# Mutating a nanobody against a Plectus sambesii MSP domain-containing protein

Target, the MSP domain-containing protein: MAFSNPVKITVVNRSDQQFNVLVNGTCEMLIKTKDEVKVFECTMGGSVVYKIEIVPFIGKPASIQIPKRYNEPMVIEVFGEADKDLKLNIS

Starting nanobody (each chain is numbered sequentially): QVQLVESGGGLVQAGGSLRLSCAASESISKIYAMGWFRQAPGPEREFVATINFRYDSTYYRNSVKGRFTISRDNAKNTVYLQMNNMKPEDTAVYYCAAVLLTGRRLADRKEYWGQGTQVTVSS

Computed backbone of the complex, before any changes:
């Protein structure tokens, strides 16, 4: 297998912050405004899990590992209060 | 180790203006982002403004948009927060923060904070 299928990832920003989304250390996407919804596609290697990192400009990154969803899109909601660690809801 | 030195705080009447400065001990070329946060009496420090040097972009808390401006002077390794049309609700200790990347991954980084500068807006 020389490549893997792209993964559709929907990110919803419920926070007051800007951040990057990284999937398995790659596939960087910048989210800038509250309630912003962006869909992007990432080509993953042979990984069997996704490591999702939400990296604010300032503040502690949030991360989670989830099993690869075969043929299913992924939705990530990002929450954060004014002074905070970002929190993720994956569905 | 990065040191951040805030200055420019003080007393101002409502409707007035004040400019905060944050000088970094490192070159801007090594800094990923800098920003201003504030803490009024209470448990939470809130975001005010950021400038990201990788994306050359700025962002503001909605309640200060149009009144506050973050800017930089690369030669002085300094960011500024120009605060216009100030309101009593802007009263807080203002903190400067900076993030430096420590590795190849965006998530590999260190965060540095200043000691804060008091801003008081009287009616």
């Amino acid at each position: 297998m020389a490549f893997s299928n792209p993964v559709k990832i929907t990110v919803v920003n419920r926070s007051d912050q800007q951040f990057n989304v990284l999937v398995n250390g790659t596939c960087e996407m910048l989210i800038k405004t509250k309630d912003e919804v962006k869909v992007f596609e990432c080509t993953m290697g042979g990984s069997v899990v996704y490591k999702i990192e939400i990296v604010p400009f300032i503040g502690k990154p949030a991360s989670i590992q989830i099993p690869k969803r075969y043929n299913e899109p992924m939705v990530i909601e990002v929450f954060g209060e004014a002074d905070k660690d970002l929190k993720l809801n994956i569905s | 180790q990065v040191q951040l030195v805030e200055s420019g705080g003080g007393l101002v009447q409502a409707g007035g203006s004040l400019r905060l400065s944050c000088a970094a001990s490192e070159s801007i070329s090594k800094i990923y982002a800098m920003g201003w946060f504030r803490q009024a009496p209470g448990p939470e420090r809130e975001f005010v403004a950021t400038i990201n040097f990788r994306y050359d972009s700025t962002y503001y808390r909605n309640s200060v948009k149009g009144r506050f401006t973050i800017s930089r002077d690369n030669a002085k390794n300094t960011v500024y927060l120009q605060m216009n049309n100030m309101k009593p609700e802007d009263t807080a200790v203002y903190y400067c923060a900076a993030v430096l990347l420590t590795g190849r991954r965006l998530a590999d980084r260190k965060e540095y904070w200043g000691q804060g500068t008091q801003v008081t807006v009287s009616s």

Every structure and every effect on binding here is a computed prediction, not a measurement.

## Round 1

Q: What does the binder mutation A107R do to predicted binding?

A: Nothing notable; it holds steady. In CDR3, A107 only grazes the target's E53 and V55, whereas arginine lies against E53 and forms a salt bridge with it. Elsewhere, binder Y55 loses its hydrogen bond to target E28, and binder E111 loses its packing against target I58. The gains and losses may cancel. The starting design remains the baseline.

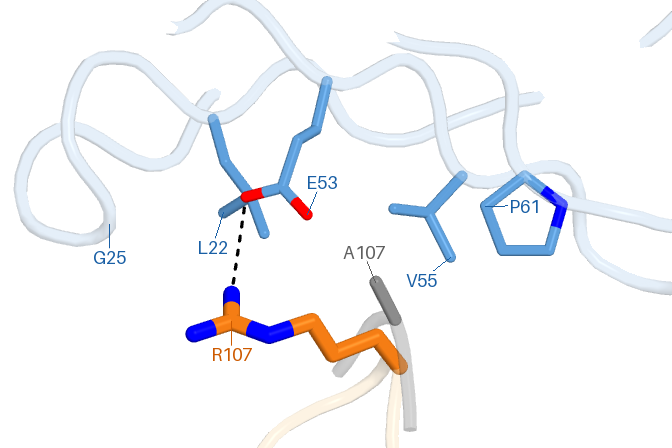
A107R near the target's E53, V55 and P61, with the old side chain gray, the new one orange and target residues blue. The close-ups each come from a single predicted structure, whose polar contacts are dashed; a bond that most other predictions lack is treated as absent in the text.

## Round 2

Q: Is the Y32F and Y55L variant predicted to be better, worse or tied?

A: Much worse. Binder Y32 in CDR1 and Y55 in CDR2 both hydrogen-bond to target N20 and rest against target F57, and Y55 also reaches target E28 and L30. The variant has no reliable modelled pose. Neither replacement has a hydroxyl, so lost hydrogen bonds are a plausible cause, though the two mutations cannot be judged separately. Both are dropped.

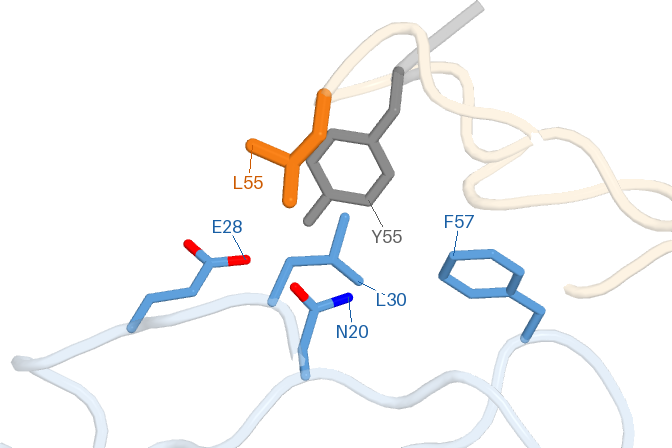
Y55L with the target's N20, E28, L30 and F57.

## Round 3

Q: Does the prediction make N52M a stronger binder than the baseline, or a weaker one?

A: A far weaker one. N52 in CDR2 sits against the ring of target F57, and with methionine the binder cannot be placed with confidence. Methionine normally suits an aromatic neighbor, but it may be too long here, or the loop may need asparagine's amide. N52 stays.

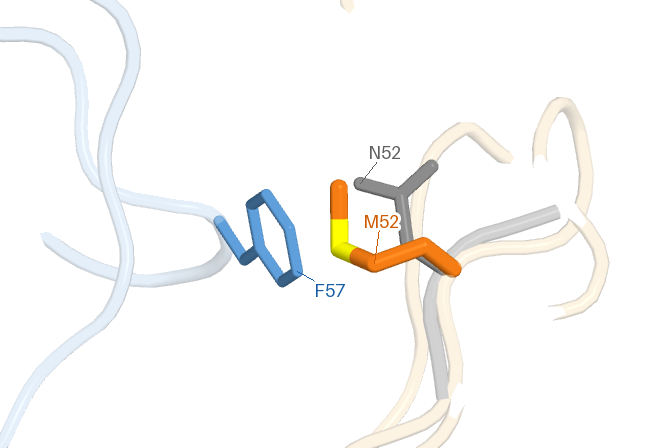
N52M, laid onto the earlier design's pose, beside the target's F57.

## Round 4

Q: What do R105L and L106V together do to predicted binding?

A: They weaken it. In CDR3, R105 forms a salt bridge with target E53, despite lying near the like-charged target K51, and L106 touches target N20 and V55. The variant's pose is uncertain. Leucine cannot supply the salt bridge, a likely cost, but this pair does not reveal what valine does alone. The baseline is unchanged.

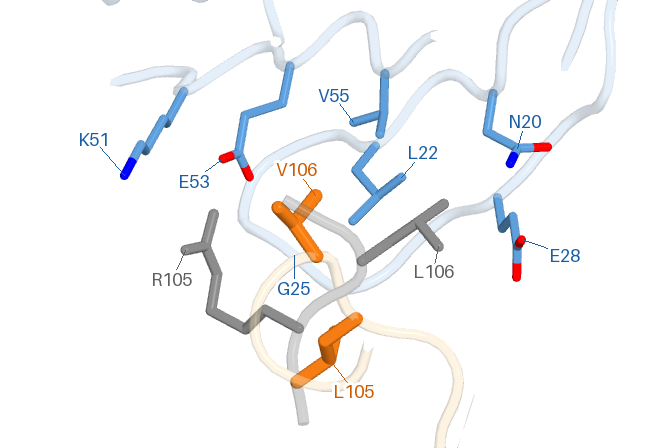
R105L and L106V with the target's N20, L22, K51, E53 and V55.

## Round 5

Q: Better, worse or tie: which tag does the prediction give Y32L?

A: Worse, by a wide margin. Binder Y32 offers a hydroxyl to target N20 and a ring to target F57. Leucine keeps some hydrophobic bulk but has neither feature, and no dependable pose emerges. The single mutation suggests that hydrophobicity alone is not enough here, and it is discarded.

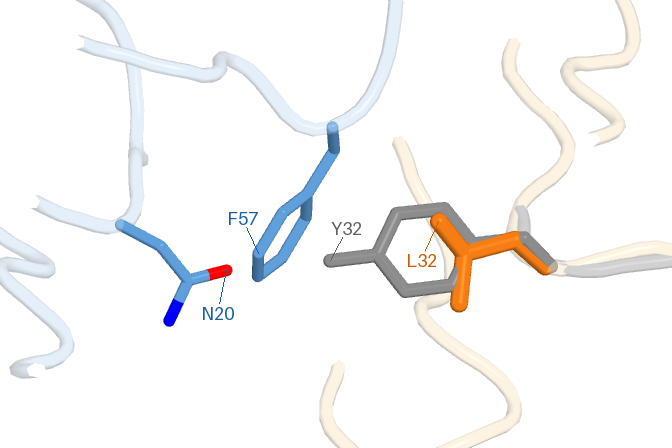
Y32L, overlaid on the earlier design's pose, with the target's N20 and F57.

## Round 6

Q: With L106P and E111P, is the expected binder stronger or weaker than the baseline?

A: Much weaker. Binder L106 contacts target N20 and V55, while E111, also in CDR3, lies along target I58 and G59 and hydrogen-bonds to the G59 backbone. The variant finds no convincing placement. Proline restricts the backbone and has no polar side chain, so either mutation could distort the loop or strip its contacts. Neither is kept.

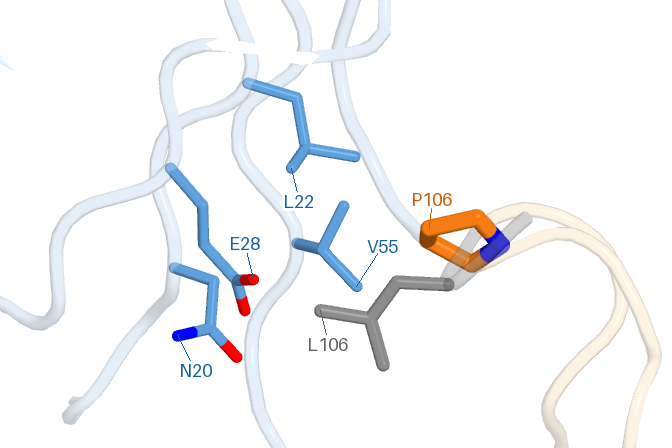
L106P with the target's N20, L22, E28 and V55.

## Round 7

Q: How does S57Y affect predicted binding?

A: It weakens it sharply. Binder S57 in CDR2 has no consistent contact with the target, and the tyrosine variant has no trustworthy pose, so contacts do not explain the result. One possibility is that a large ring crowds the space near target Q18 and F57. Serine stays in the baseline.

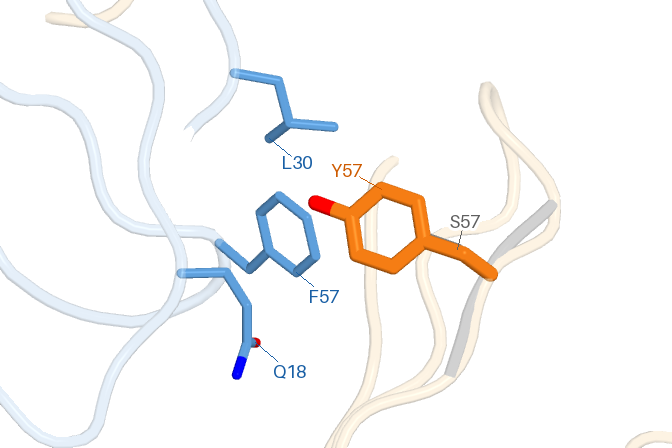
S57Y, laid onto the earlier design's pose, with the target's Q18, L30 and F57.

## Round 8

Q: Tag the predicted binding of the E111L variant as better, worse or a tie.

A: Far worse. Leucine might seem a good neighbor for target I58, which binder E111 touches, but it cannot reproduce a glutamate's hydrogen bond to the backbone of target G59. The modelled complex becomes unreliable. The polar contact probably matters more than added hydrophobic surface, and E111 is retained.

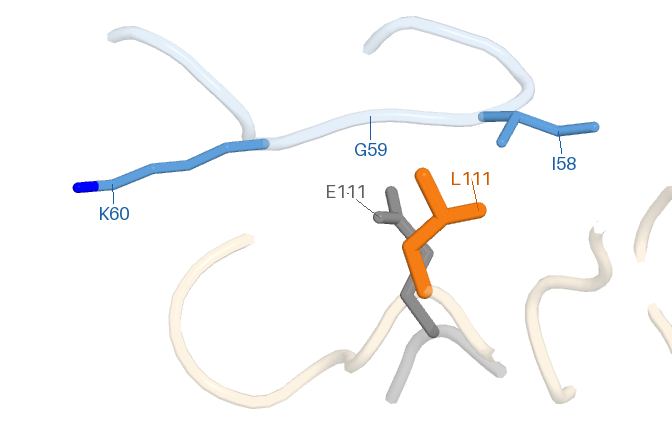
E111L, set on the earlier design's pose, with the target's I58, G59 and K60.

## Round 9

Q: Which better describes M34V in the prediction: a stronger binder than the baseline, or a weaker one?

A: A weaker one. M34 in CDR1 only brushes target I58, so direct contacts say little about why the variant's pose is in doubt. This position usually points into the nanobody's core, where a shorter, branched valine may support the loops less well. The mutation is rejected.

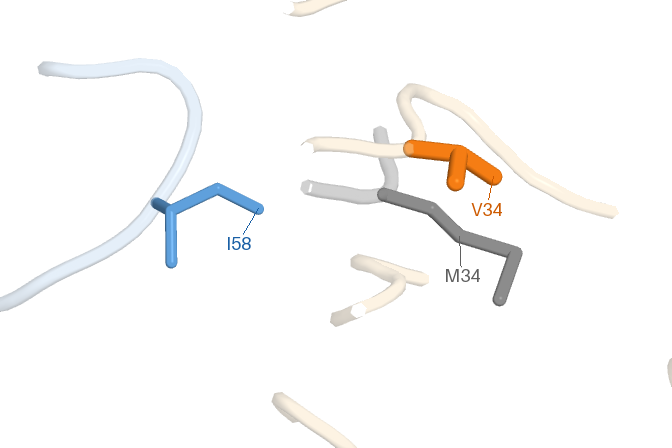
M34V near the target's I58.

## Round 10

Q: What does N52D do to computed binding?

A: It weakens it greatly. Aspartate is almost the same size as binder N52, yet the contact with target F57 gives way to an unresolved pose. A negative charge is probably unwelcome against that ring. Together with N52M, this suggests that the position needs a side chain both compact and neutral. N52 stays.

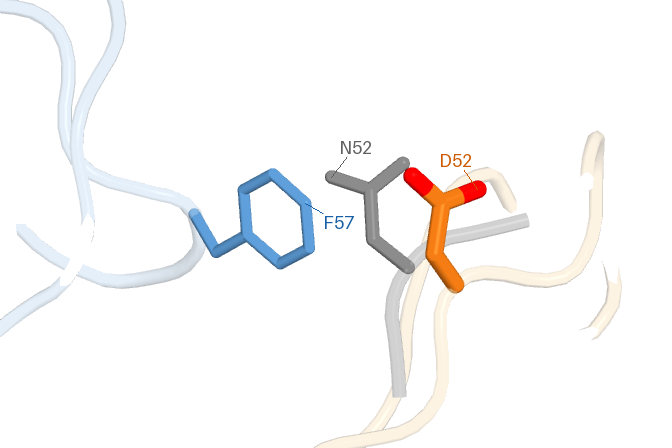
N52D beside the target's F57.

## Round 11

Q: Does the Y32F and R54T variant come out better, worse or tied in the prediction?

A: Much worse. Phenylalanine keeps the ring that binder Y32 presents to target F57 but lacks the hydroxyl for target N20. Threonine cannot replace the salt bridge from R54 in CDR2 to target E28. No credible pose results. Y32F appears here and in round 2, each time with a partner, so its own cost is unknown. Both mutations are dropped.

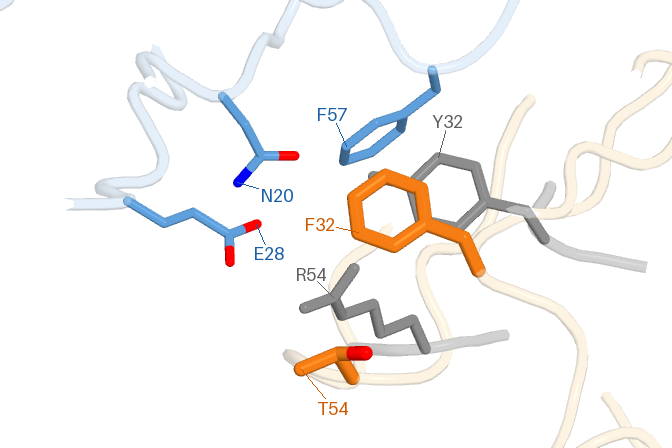
Y32F and R54T with the target's N20, E28 and F57.

## Round 12

Q: Is Y32K expected to bind more strongly than the baseline, or more weakly?

A: Far more weakly. Lysine could in principle donate a hydrogen bond to target N20, but it puts a flexible, charged chain where a flat ring meets target F57. The binder's placement is again uncertain. Taken with the other substitutions at binder position 32, this points to a need for both ring and hydroxyl. Tyrosine remains.

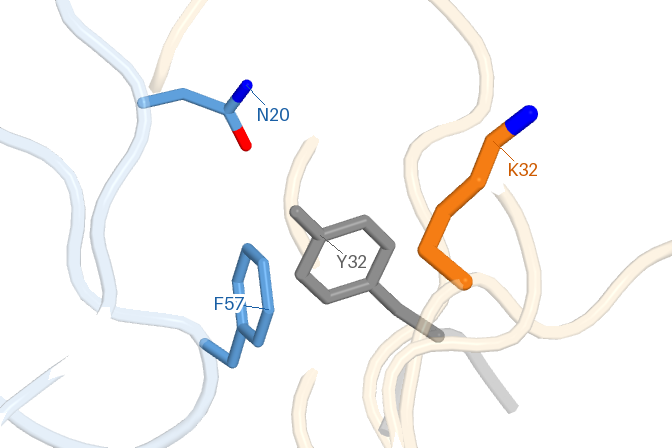
Y32K with the target's N20 and F57.

## Round 13

Q: What does A107T do to predicted binding?

A: It strengthens it. Where alanine makes only glancing contact with target E53 and V55, threonine nestles against target V55 and P61. Binder R61 also gains a salt bridge with target D83, while binder Y59 and E111 lose their packing against target K32 and I58, respectively. A short, branched side chain seems to suit this nonpolar patch better than the long arginine of round 1. A107T joins the baseline.

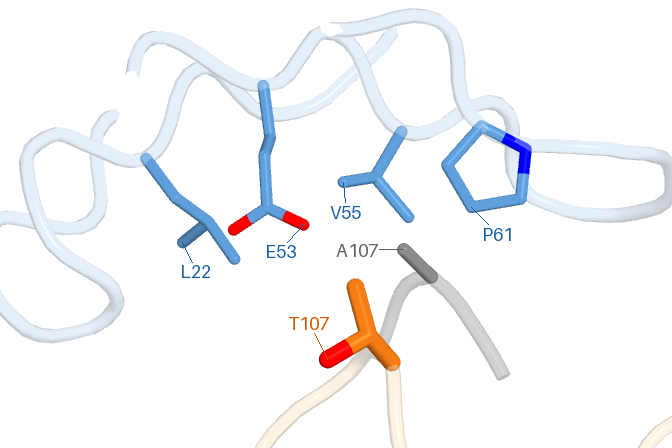
A107T with the target's L22, E53, V55 and P61.

## Round 14

Q: Better, worse or tie: how does the prediction tag T50L?

A: Worse. In the current baseline, T50 of CDR2 touches target I58, whereas leucine touches target Q18 and F57. The surroundings rearrange: binder N52 and Y55 lose contact with target F57 while binder F37 and V99 gain it, and binder E111 gains contact with target I58 as V99 loses it. The larger side chain appears to push these target residues into a poorer fit. T50 stays.

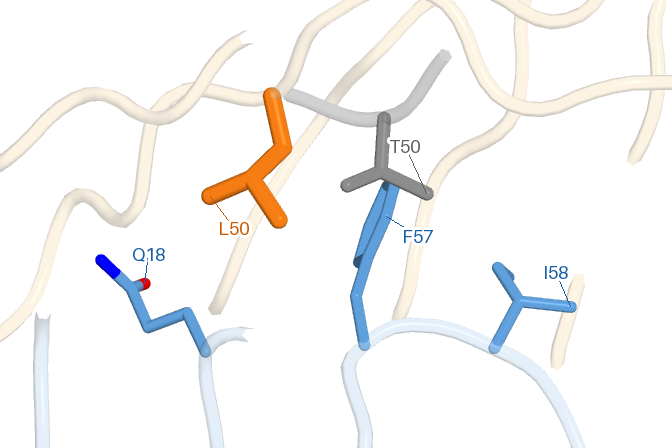
T50L with the target's Q18, F57 and I58.

## Round 15

Q: Compared with the baseline, is R109T a stronger or a weaker predicted binder?

A: A much weaker one. R109 in CDR3 hydrogen-bonds to the backbone of target P56 and F57, and the threonine variant cannot be docked with any certainty. Arginine's long reach and multiple donors suit exposed backbone carbonyls, and threonine is probably too short to stand in. The baseline keeps R109.

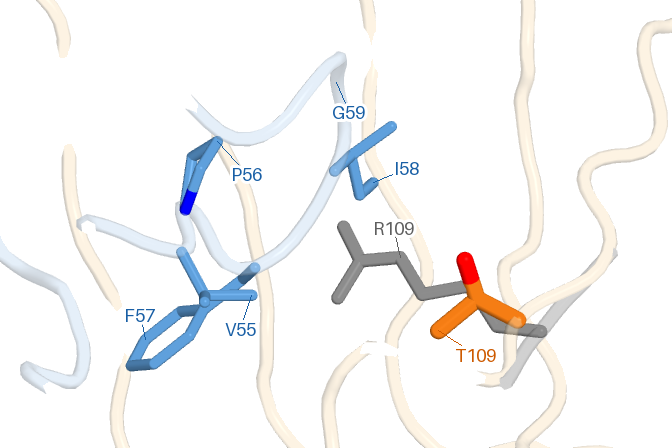
R109T, laid onto the earlier design's pose, with the target's P56, F57, I58 and G59.

## Round 16

Q: What do S57T and L106V together do to modelled binding?

A: They strengthen it. Binder S57 only skims target Q18, K32 and F57, but threonine settles against Q18 and F57 and hydrogen-bonds to Q18. The backbone of binder T58 gains a hydrogen bond to Q18 too. Binder V106 keeps leucine's contacts with target N20, L22 and E28 and adds target V55.

Both compact, branched residues seem to fit well, though neither can take sole credit. Valine's presence here casts suspicion on R105L in round 4, although that baseline was different. Both mutations are carried forward.

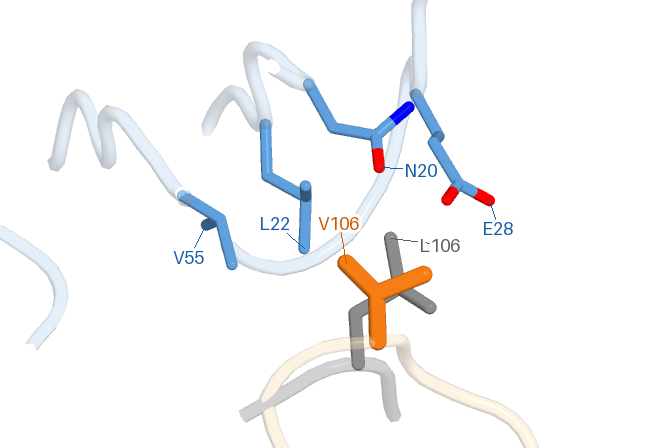
L106V with the target's N20, L22, E28 and V55.

## Round 17

Q: Tag the Y59L and V99I variant as predicted better, worse or tied.

A: Worse. Y59 in CDR2 lies against target Q17, Q18 and F57, and leucine keeps only the glutamines. In CDR3, isoleucine touches target I58 just as V99 does, but binder E111 loses its hydrogen bond to the target G59 backbone. Extra bulk at 99 might disturb that bond, though either mutation could be responsible. Neither is adopted.

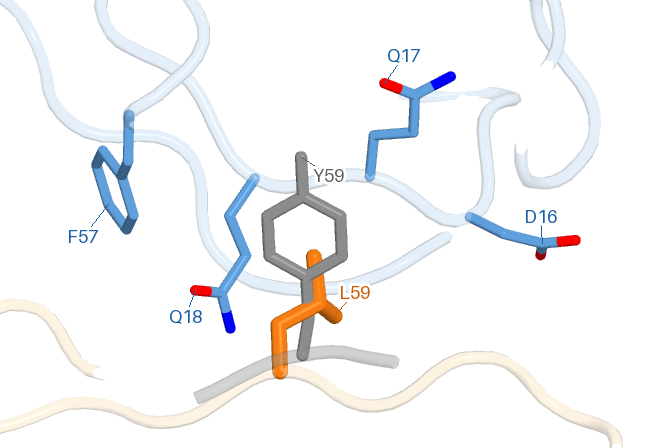
Y59L with the target's D16, Q17, Q18 and F57.

## Round 18

Q: Which better describes Y59S in the prediction: stronger than the baseline, or weaker?

A: Stronger. Serine gives up tyrosine's contacts with target Q17 and F57 and keeps only Q18. The binder's framework, however, gains contacts: F47 meets target D16 and Q17, and F37 meets target K84, although binder R61 loses its salt bridge with target D83. Removing the ring probably lets the framework approach these target loops, which the bulkier leucine may not allow. Y59S enters the baseline.

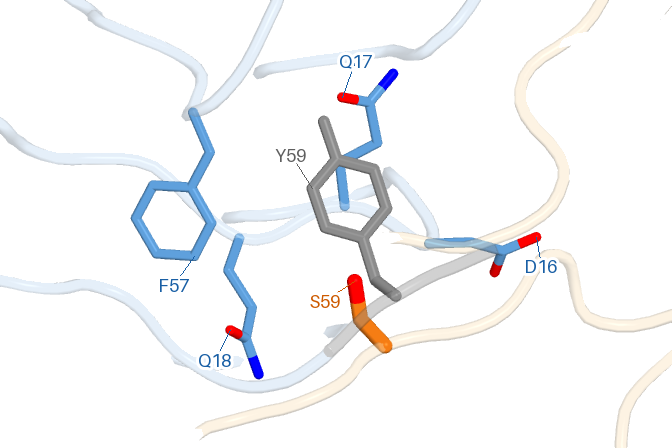
Y59S with the target's D16, Q17, Q18 and F57.

## Round 19

Q: What does N52M do to predicted binding on this baseline?

A: It weakens it severely. Binder N52 still rests against target F57, and methionine once more leaves the complex without a reliable pose. The nearby changes at binder positions 57 and 59 apparently do not relax the preference for asparagine, which is retained.

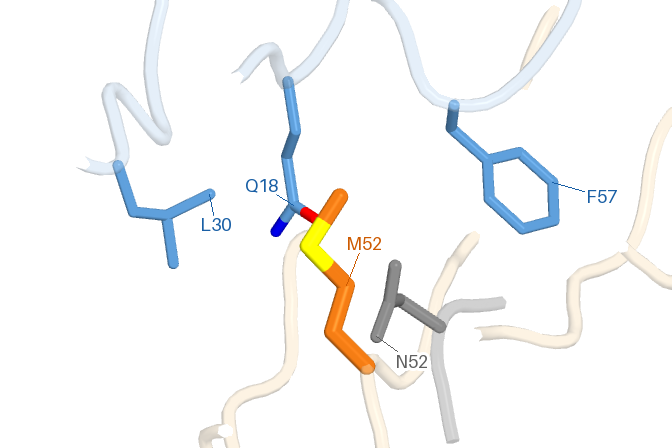
N52M with the target's Q18, L30 and F57.

## The resulting design

The best design is the one from round 18, carrying S57T, Y59S, L106V and A107T. It is predicted to bind far better than the starting nanobody, with a confidently modelled interface.

Final sequence: QVQLVESGGGLVQAGGSLRLSCAASESISKIYAMGWFRQAPGPEREFVATINFRYDTTSYRNSVKGRFTISRDNAKNTVYLQMNNMKPEDTAVYYCAAVLLTGRRVTDRKEYWGQGTQVTVSS

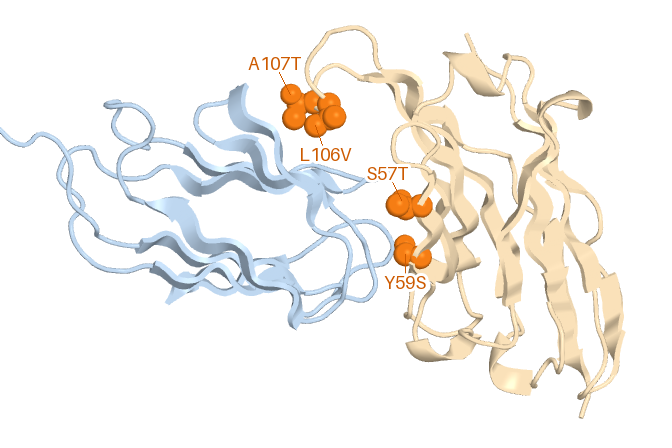
The whole final complex, with the target pale blue, the binder pale orange and side chains that differ from the start as orange spheres.

## What this target wants from a binder

The predictions favor a binder that encloses the target loop from P56 to G59. Target F57 is met by binder Y32, N52 and Y55, and target I58 by binder F37, A97, V99 and W113, while binder R109 and E111 hydrogen-bond to the loop's backbone. Single mutations support keeping tyrosine at binder position 32, a compact neutral amide at 52, and long polar side chains at 109 and 111.

On the target's strands, N20 takes hydrogen bonds from binder Y32 and Y55, and E28 and E53 pair with binder R54 and R105. Those arginines and Y55 look worth keeping, though each is changed only alongside another mutation.

The predicted gains come from small side chains. Binder T107 fits target V55 and P61, and binder S59 seems to make room for framework contacts with target D16, Q17 and K84. Binder T57 at target Q18 and binder V106 near target L22 and V55 are favored as a pair.

The predictions argue against large side chains at binder positions 50, 52 and 57, a negative charge at 52, valine in place of M34, and the paired prolines in CDR3. They also disfavor trading the hydrogen bonds of binder Y32 or E111 for hydrophobic bulk, and an extra salt bridge from binder position 107 brings no expected gain.